Client: Which surface of the target does this binder cover?

Consultant: A largely hydrophobic patch of helices and adjoining loops, edged with charged residues, on a DNA helicase from Geomicrobium sp. JCM 19037, possibly just one domain of it. Every structure and outcome here reflects a computed picture of the interface, and none is an experimental finding.

Client: The target sequence is: MNFAKELLPNESNVIPFQREGTLPTVRQFQDRYTYEDALKQEVVAWEGRGKLAILTKTMDEAQQLLHDLPDGVQLIQEHTDSFRENVLIAPAYLAKGIEFDRVIIAEVTDENYHTARDRHMLYTSATRAMHQLEVFVIGELPNFIEHVPSDRFQLIAD

The starting 63-residue minibinder is: SPLVRIGTFIAAMVLAAEYEDEGDPELFRLARAVKEAAENNIDGDDAPLLRALRRLRDYLDAN

Here is the predicted structure of the unmutated complex.
């Protein structure tokens, strides 16, 4: 089975939307409720075609977000030695040296990502993605994303 | 290739940040290497781009 079959959203593998689905996506949400609902939908829709990692800046963020997510999401902790689920949530520092088929960088706000160190953590999280990268932003885009040429990603305002 | 689009986006974020005067020439050198590897990518051979991305990643993980 070739890789293209693993990207089919409803039939698992066939992609009429492959160009749009493989371009990095920045989703901009107006509020937390819309953001949380969208994230829940992505978890539910993930049909086990590899590993989806939801990456946060801190462990506290990952733990709090996990409480709002459906069953079938594994929190990665410092002692974790295996991935038992197809959907994983972790702070970025625990994903060191690991790559995933799909990455959603979650909990992104201008306030949460305003220092050079914060930017570096987001860059690091992005490098974990092998096939699909998404950034979920609540409210205003951080400047370092807003200034990226618009043809390098797809902006979706919800 | 999805890796080309991902690499291009990451490099663009680093290079467009206008924080070049904050003094991390190695970060920008690694980002430029990712950009060049993505631009020179040959269908079916992602290895140079993957190496560039992993070098950027390893630098960020260590610093």
């Amino acid at each position: 089975m070739n890789f293209a079959k693993e990207l089919l959203p409803n039939e698992s593998n066939v992609i009429p939307f492959q160009r749009e689905g493989t371009l990095p996506t920045v989703r901009q949400f107006q509020d937390r409720y819309t953001y949380e609902d969208a994230l829940k939908q992505e978890v539910v829709a993930w049909e086990g075609r590899g590993k989806l990692a939801i990456l946060t800046k801190t462990m506290d963020e990952a733990q709090q977000l996990l409480h709002d997510l459906p069953d079938g999401v594994q929190l990665i902790q410092e002692h974790t030695d295996s991935f038992r689920e197809n959907v994983l949530i972790a702070p970025a520092y625990l994903a060191k040296g690991i790559e995933f088929d799909r990455v959603i960088i979650a909990e992104v706000t201008d306030e949460n990502y305003h220092t050079a160190r914060d930017r570096h953590m987001l860059y690091t999280s992005a490098t974990r993605a092998m096939h699909q990268l998404e950034v979920f932003v609540i409210g205003e885009l951080p400047n370092f994303i807003e200034h990226v040429p618009s043809d390098r990603f797809q902006l979706i305002a919800d | 290739s999805p890796l080309v689009r991902i690499g291009t986006f990451i490099a663009a974020m680093v290079l467009a940040a206008e924080y070049e005067d904050e003094g991390d020439p190695e970060l920008f050198r690694l980002a430029r290497a990712v950009k060049e590897a993505a631009e020179n990518n040959i269908d079916g051979d992602d290895a140079p781009l993957l190496r560039a991305l992993r070098r950027l990643r390893d630098y960020l993980d260590a610093n």

What happens in the first round, with binder mutations Ile6 to Phe and Leu56 to Val?

Consultant: Ile6, in helix 1, rests against target Ala129, His131, Gln132 and Leu133; Leu56, in helix 3, grazes target Thr127. The calculation strongly disfavors the pair and finds no reliable pose. The ring may be too bulky, but either mutation could be responsible.

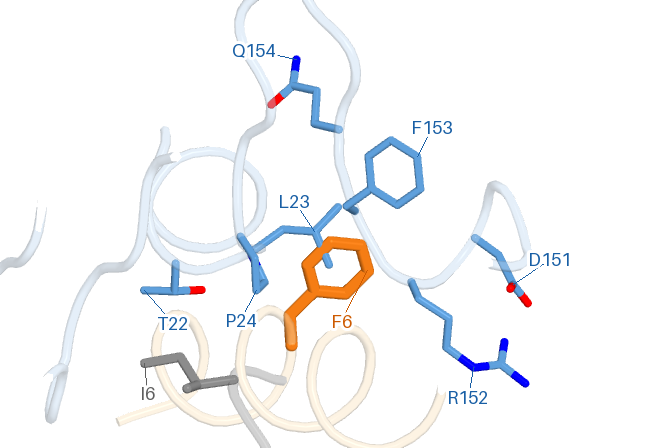
Ile6 to Phe overlaid on the earlier pose, with the old side chain gray, the new one orange and target residues, including Leu23 and Arg152, blue. In every panel, a dashed line is a polar contact in that particular model; some don't hold up in repeat predictions, and the text doesn't count them.

Client: And Leu3 to Phe with Ile6 to Leu?

Consultant: Leu3 brushes target Ala129 and Met130, beside Ile6's site. Predicted binding is essentially unchanged. Phe3 meets target Met130, and Leu6 meets target Ala129, Met130 and Leu133, apparently an even exchange of hydrophobic contacts.

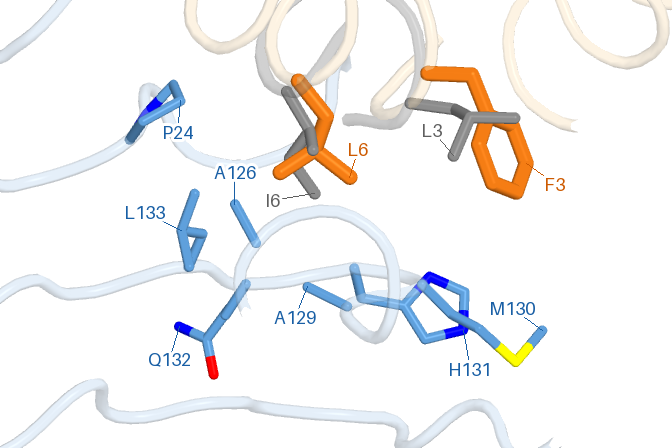
Leu3 to Phe and Ile6 to Leu, with target Ala129, Met130 and Leu133.

Client: What about Ile10 to Lys with Leu27 to Tyr?

Consultant: Ile10 covers target Ala126 and Thr127, while Leu27, in helix 2, touches target His120. This is predicted to impair binding severely. The binder sits differently, with Lys10 lacking a steady partner and Tyr27 against target Arg117. The cost of burying lysine's charge may contribute.

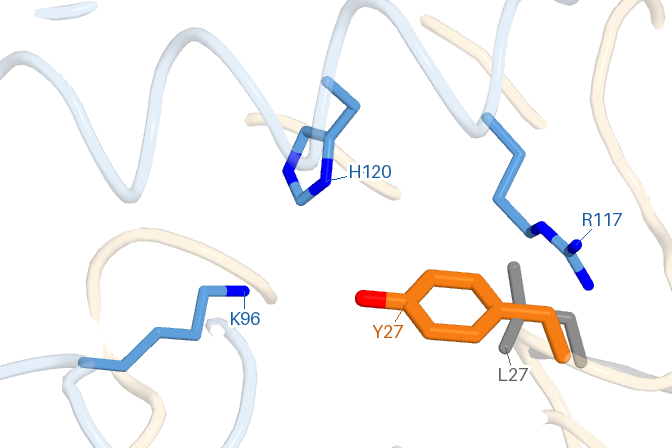
Leu27 to Tyr, with the old binder overlaid on the new pose, near target Arg117 and His120.

Client: Ile6 to Leu alone?

Consultant: Replacing this contact with the target's Ala129 to Leu133 stretch leaves the prediction about level. Leu6 keeps only target Leu133, while binder Ala16 and Leu27 gain packing elsewhere. A similarly sized hydrophobe seems tolerable.

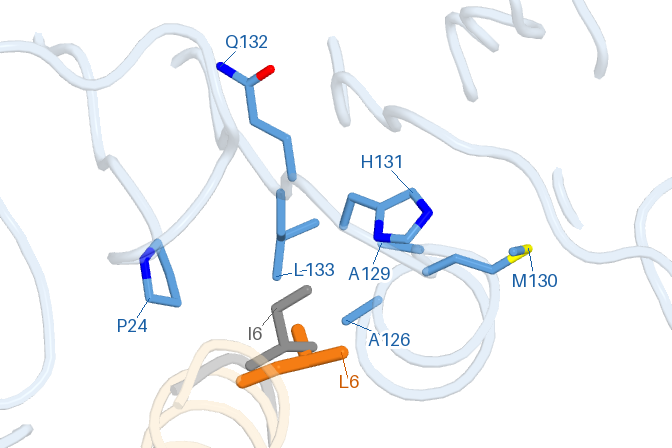
Ile6 to Leu, with target Ala129, His131 and Leu133.

Client: Val14 to Glu?

Consultant: Val14, in helix 1, lies against target Tyr123. The mutation is heavily disfavored by the calculation. No dependable pose remains, probably because a carboxylate there loses water without gaining a countercharge.

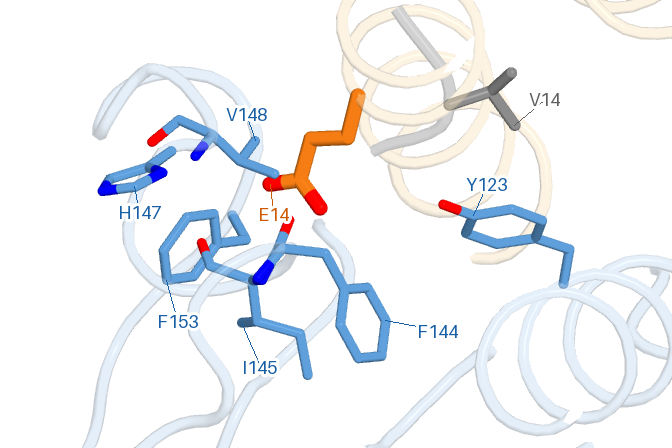
Val14 to Glu overlaid on the earlier pose, with target Tyr123 and Phe144.

Client: How do Ile10 to Asn and Glu18 to Asn fare?

Consultant: Ile10 sits on target Ala126 and Thr127; Glu18 has no consistent target partner. Predicted binding is greatly impaired, and the binder's placement becomes uncertain. Losing hydrophobic cover at position 10 is the likelier cause, though it isn't isolated.

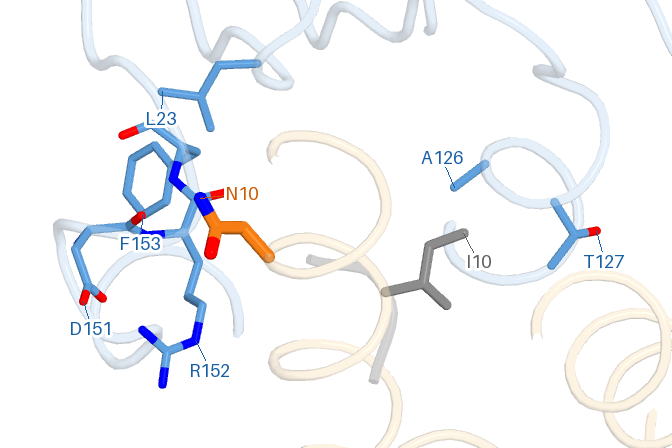
Ile10 to Asn overlaid on the earlier pose, with target Ala126 and Thr127.

Client: Ile10 to Phe with Arg57 to Gly?

Consultant: Arg57, in helix 3, shares target Thr127 with Ile10, forms a salt bridge to target Glu99 and touches the like-charged target Arg128. The calculation strongly disfavors this round. The pose shifts: Phe10 retains isoleucine's partners, but Gly57 holds nothing. The lost bridge, glycine's poor helix propensity or the larger ring could each matter.

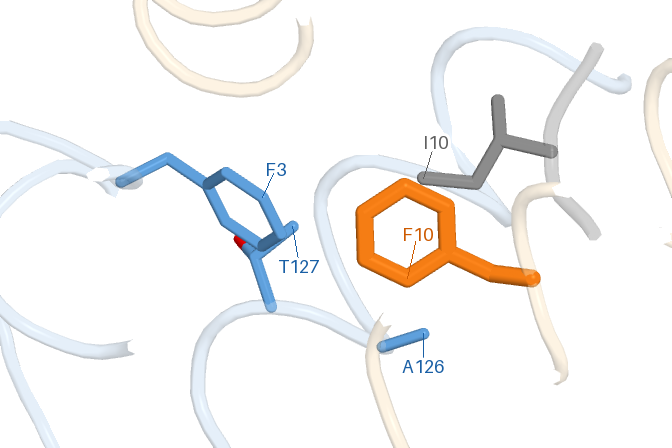
Ile10 to Phe, with target Ala126 and Thr127.

Client: Phe9 to Glu with Leu27 to Val?

Consultant: Phe9 nestles among target Pro24, Leu133, Val148, Arg152 and Phe153; Leu27 touches target His120. Together the mutations are predicted to impair binding. Glu9 forms a salt bridge with target Arg152 but abandons Leu133, Val148 and Phe153, and Val27 hardly reaches the histidine. A charge pair seems a poor substitute for that packing.

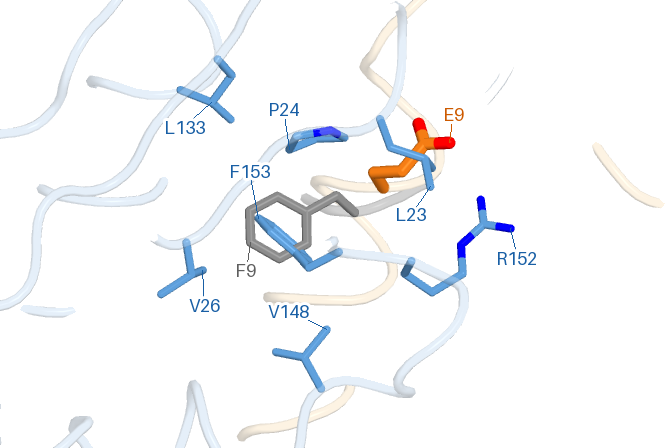
Phe9 to Glu, with target Pro24, Arg152 and Phe153.

Client: Arg5 to Ala with Ile6 to Asn?

Consultant: Arg5 leans on target Thr22 and Leu23, and Ile6 on the target's Ala129 to Leu133 stretch. The calculation favors the pair, so both enter the parent sequence, the design that later rounds build on. Ala5 keeps target Leu23, while Asn6 touches target Leu133 and hydrogen-bonds to the backbone of target Ala129. A short amide plausibly suits that loop's available backbone, though neither mutation can take sole credit.

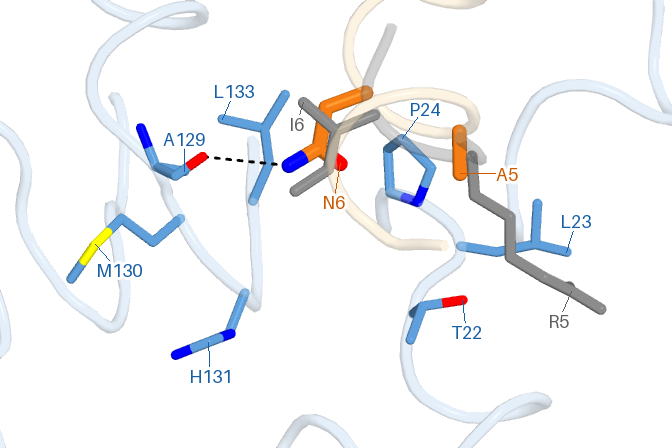
Arg5 to Ala and Ile6 to Asn, with target Leu23, Ala129 and Leu133.

Client: From that parent sequence, Phe9 to Ser with Arg57 to Ile?

Consultant: Phe9's pocket now includes target Val26, and Arg57 still pairs with target Glu99. Binding is predicted to be badly impaired, with no trustworthy pose. Serine presumably leaves the pocket empty, and isoleucine cannot make the salt bridge.

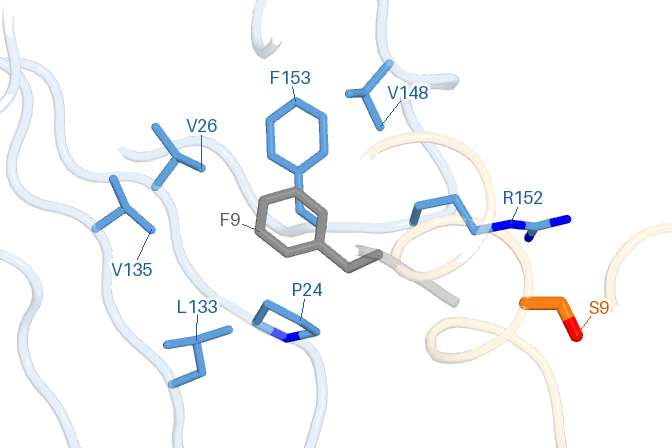
Phe9 to Ser overlaid on the earlier pose, with target Val26, Leu133 and Phe153.

Client: Pro2 to Ser?

Consultant: Pro2, at the start of helix 1, touches target Thr22 and His131. The calculation is about indifferent. Ser2 hydrogen-bonds to the backbone of target Met130 and His131, perhaps merely replacing bonds to water.

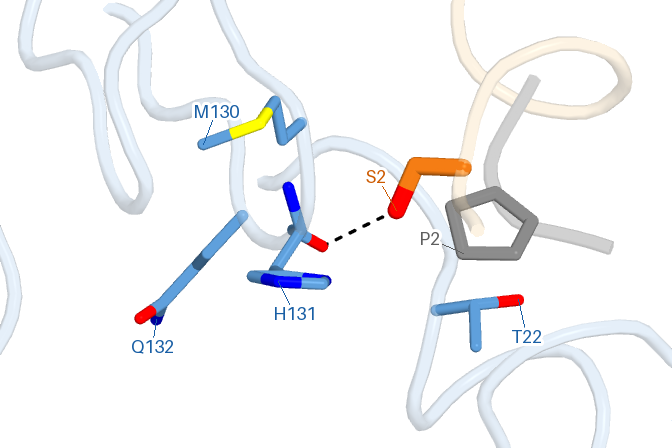
Pro2 to Ser, with target Thr22, Met130 and His131.

Client: Does Asp21 to Glu change anything?

Consultant: Asp21, in the loop after helix 1, forms a salt bridge with target Arg119. Predicted binding holds steady. Glu21 has no lasting target contact, suggesting that this bridge contributes little.

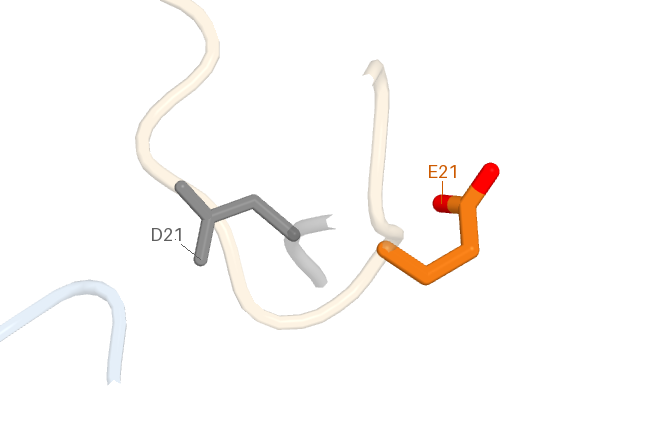
Asp21 to Glu, with the old binder overlaid on the new pose.

Client: Phe9 to Leu with Leu27 to Val?

Consultant: Phe9 fills its hydrophobic pocket, and Leu27 now rests on target Tyr123. This combination is strongly disfavored by the calculation, leaving no reliable pose. Shrinking both side chains may loosen the fit, but their effects can't be separated.

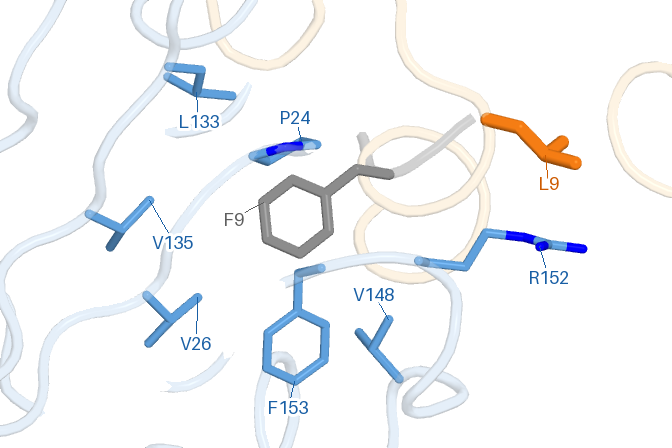
Phe9 to Leu overlaid on the earlier pose, with target Pro24, Val148 and Phe153.

Client: Asn6 to Arg?

Consultant: Asn6 bonds to target Ala129's backbone and touches target Leu133. The mutation is predicted to impair binding. Arg6 keeps both contacts and adds a bond to target Met130's backbone, so the contacts don't explain it. Confining a long, charged side chain might be costly.

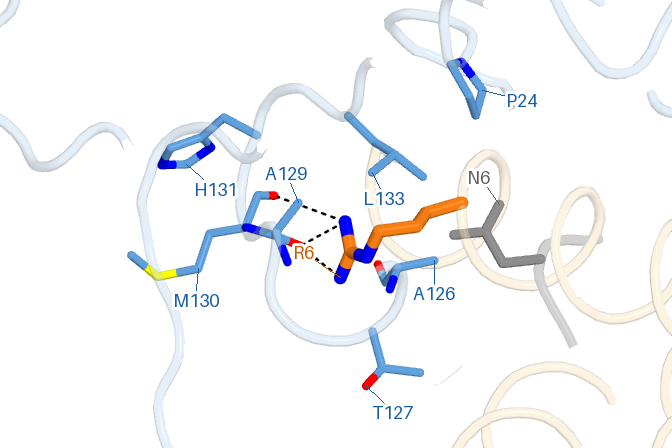
Asn6 to Arg, with target Ala129, Met130 and Leu133.

Client: What about Pro2 to Asn?

Consultant: Pro2 still sits against target Thr22 and His131. The prediction scarcely moves. Asn2 hydrogen-bonds to the backbones of both and of target Met130; as with serine, extra bonds at this edge seem to buy little.

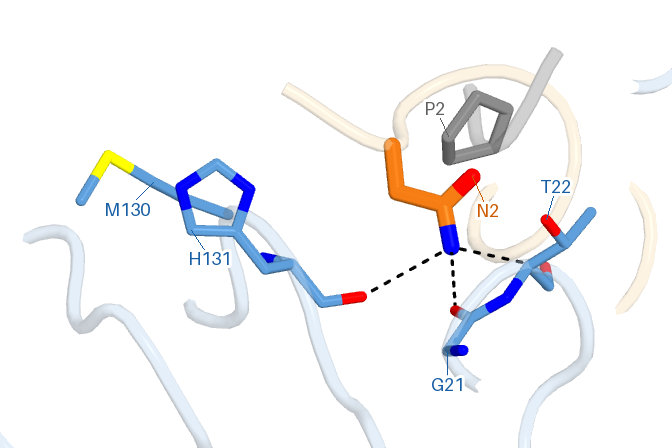
Pro2 to Asn, with target Thr22, Met130 and His131.

Client: Leu53 to Phe?

Consultant: Leu53, in helix 3, makes no consistent target contact. The mutation is predicted to improve binding and joins the parent sequence. Phe53 reaches target Thr127, and binder Thr8 regains a contact with target Arg152. The larger ring probably closes a gap that leucine cannot span.

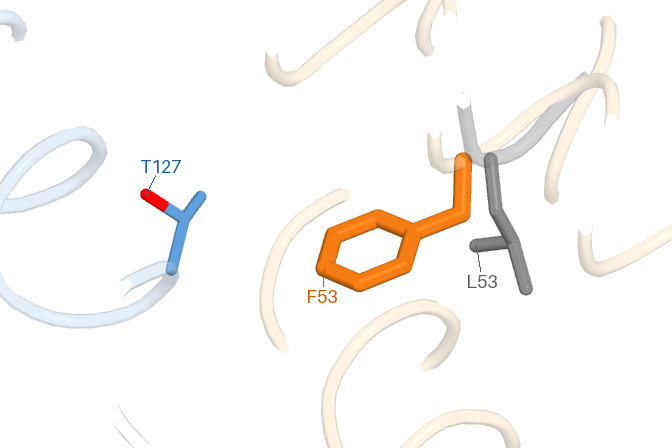
Leu53 to Phe, with target Thr127.

Client: Leu60 to Ile?

Consultant: Leu60, further along helix 3, touches target His120 and Tyr123, with a backbone hydrogen bond to the histidine. The calculation has no real preference. Ile60 keeps these and adds target Thr124, while binder Met13 loses target Tyr123, possibly cancelling the gain.

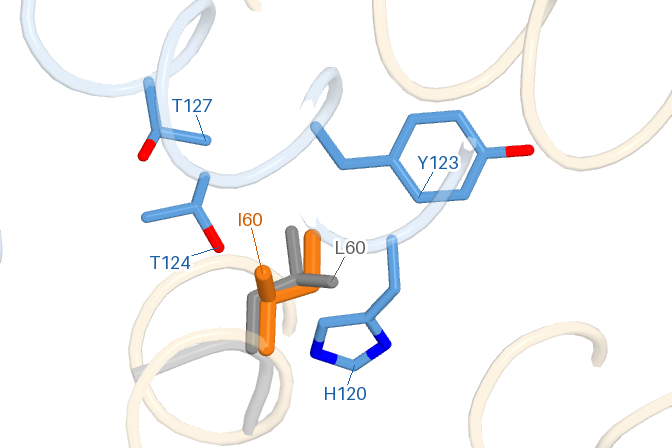
Leu60 to Ile, with target His120, Tyr123 and Thr124.

Client: Asn6 to Arg together with Asp21 to Glu?

Consultant: Asn6 engages target Ala129 and Leu133, and Asp21 target Ala116 and Arg119. The pair is disfavored by the calculation. Glu21 preserves its contacts, whereas Arg6 bonds to the target loop's backbone but leaves Leu133. Given the single mutations, arginine is the likelier cause.

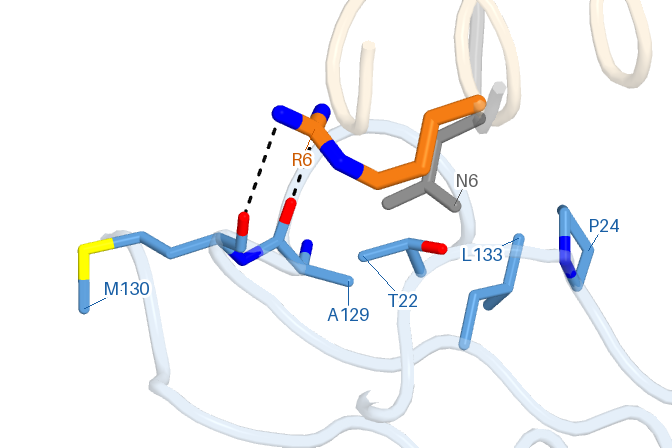
Asn6 to Arg, with target Ala129, Met130 and Leu133.

Client: And Asn6 to Arg with Glu36 to Asp?

Consultant: Asn6 has those same partners; Glu36, in helix 2, has no steady one on the target. A large impairment of binding is predicted, with no dependable pose. Aspartate might destabilize the helix and compound arginine's cost, but there are no contacts to judge by.

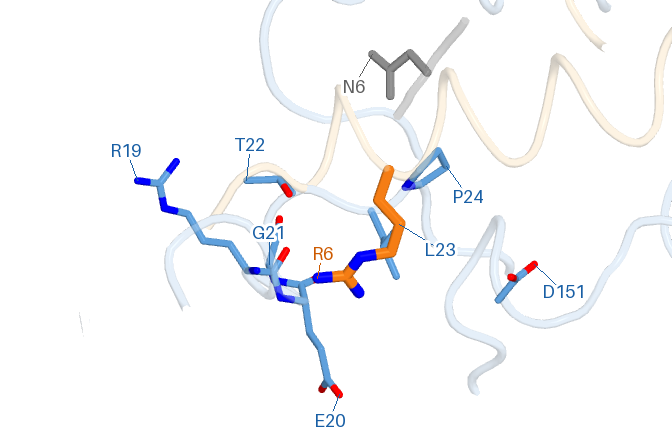
Asn6 to Arg overlaid on the earlier pose, with target Thr22, Leu23 and Pro24.

Client: Which design comes out best overall?

Consultant: The one carrying Arg5 to Ala, Ile6 to Asn and Leu53 to Phe. The calculation strongly favors it over the start and models its interface confidently. Its sequence is: SPLVANGTFIAAMVLAAEYEDEGDPELFRLARAVKEAAENNIDGDDAPLLRAFRRLRDYLDAN

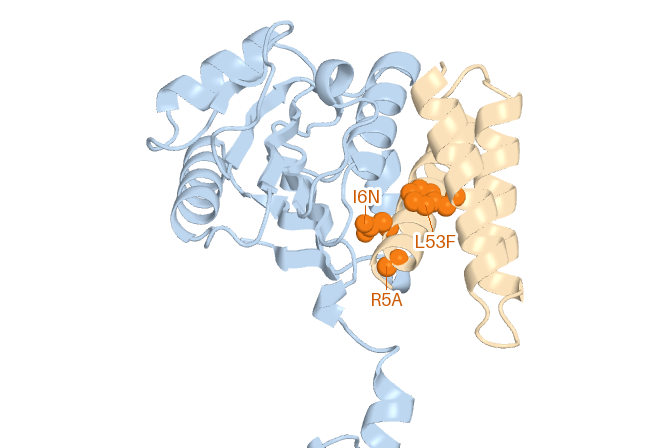
The final complex, with the target pale blue, the binder pale orange and side chains that differ from the start as orange spheres.

Client: So what does this target want from a binder?

Consultant: The predictions favor a hydrophobic face on helix 1: aromatic Phe9 in the pocket around target Leu133, Val148 and Phe153, Ile10 over target Ala126 and Thr127, and Met13 and Val14 against target Tyr123. Beside it, they favor small Ala5 together with Asn6, whose amide can reach the target's backbone. On helix 3, they favor Phe53 against target Thr127, accept leucine or isoleucine at 60, and retain salt bridges from Arg57 and Asp61 to target Glu99 and Arg128, respectively.

Binder positions 2 and 21 appear tolerant. The predictions argue against glutamate at 14 and arginine at 6. They also discourage shrinking Phe9, making position 9 or 10 polar, and removing Arg57, although that evidence comes only from paired mutations.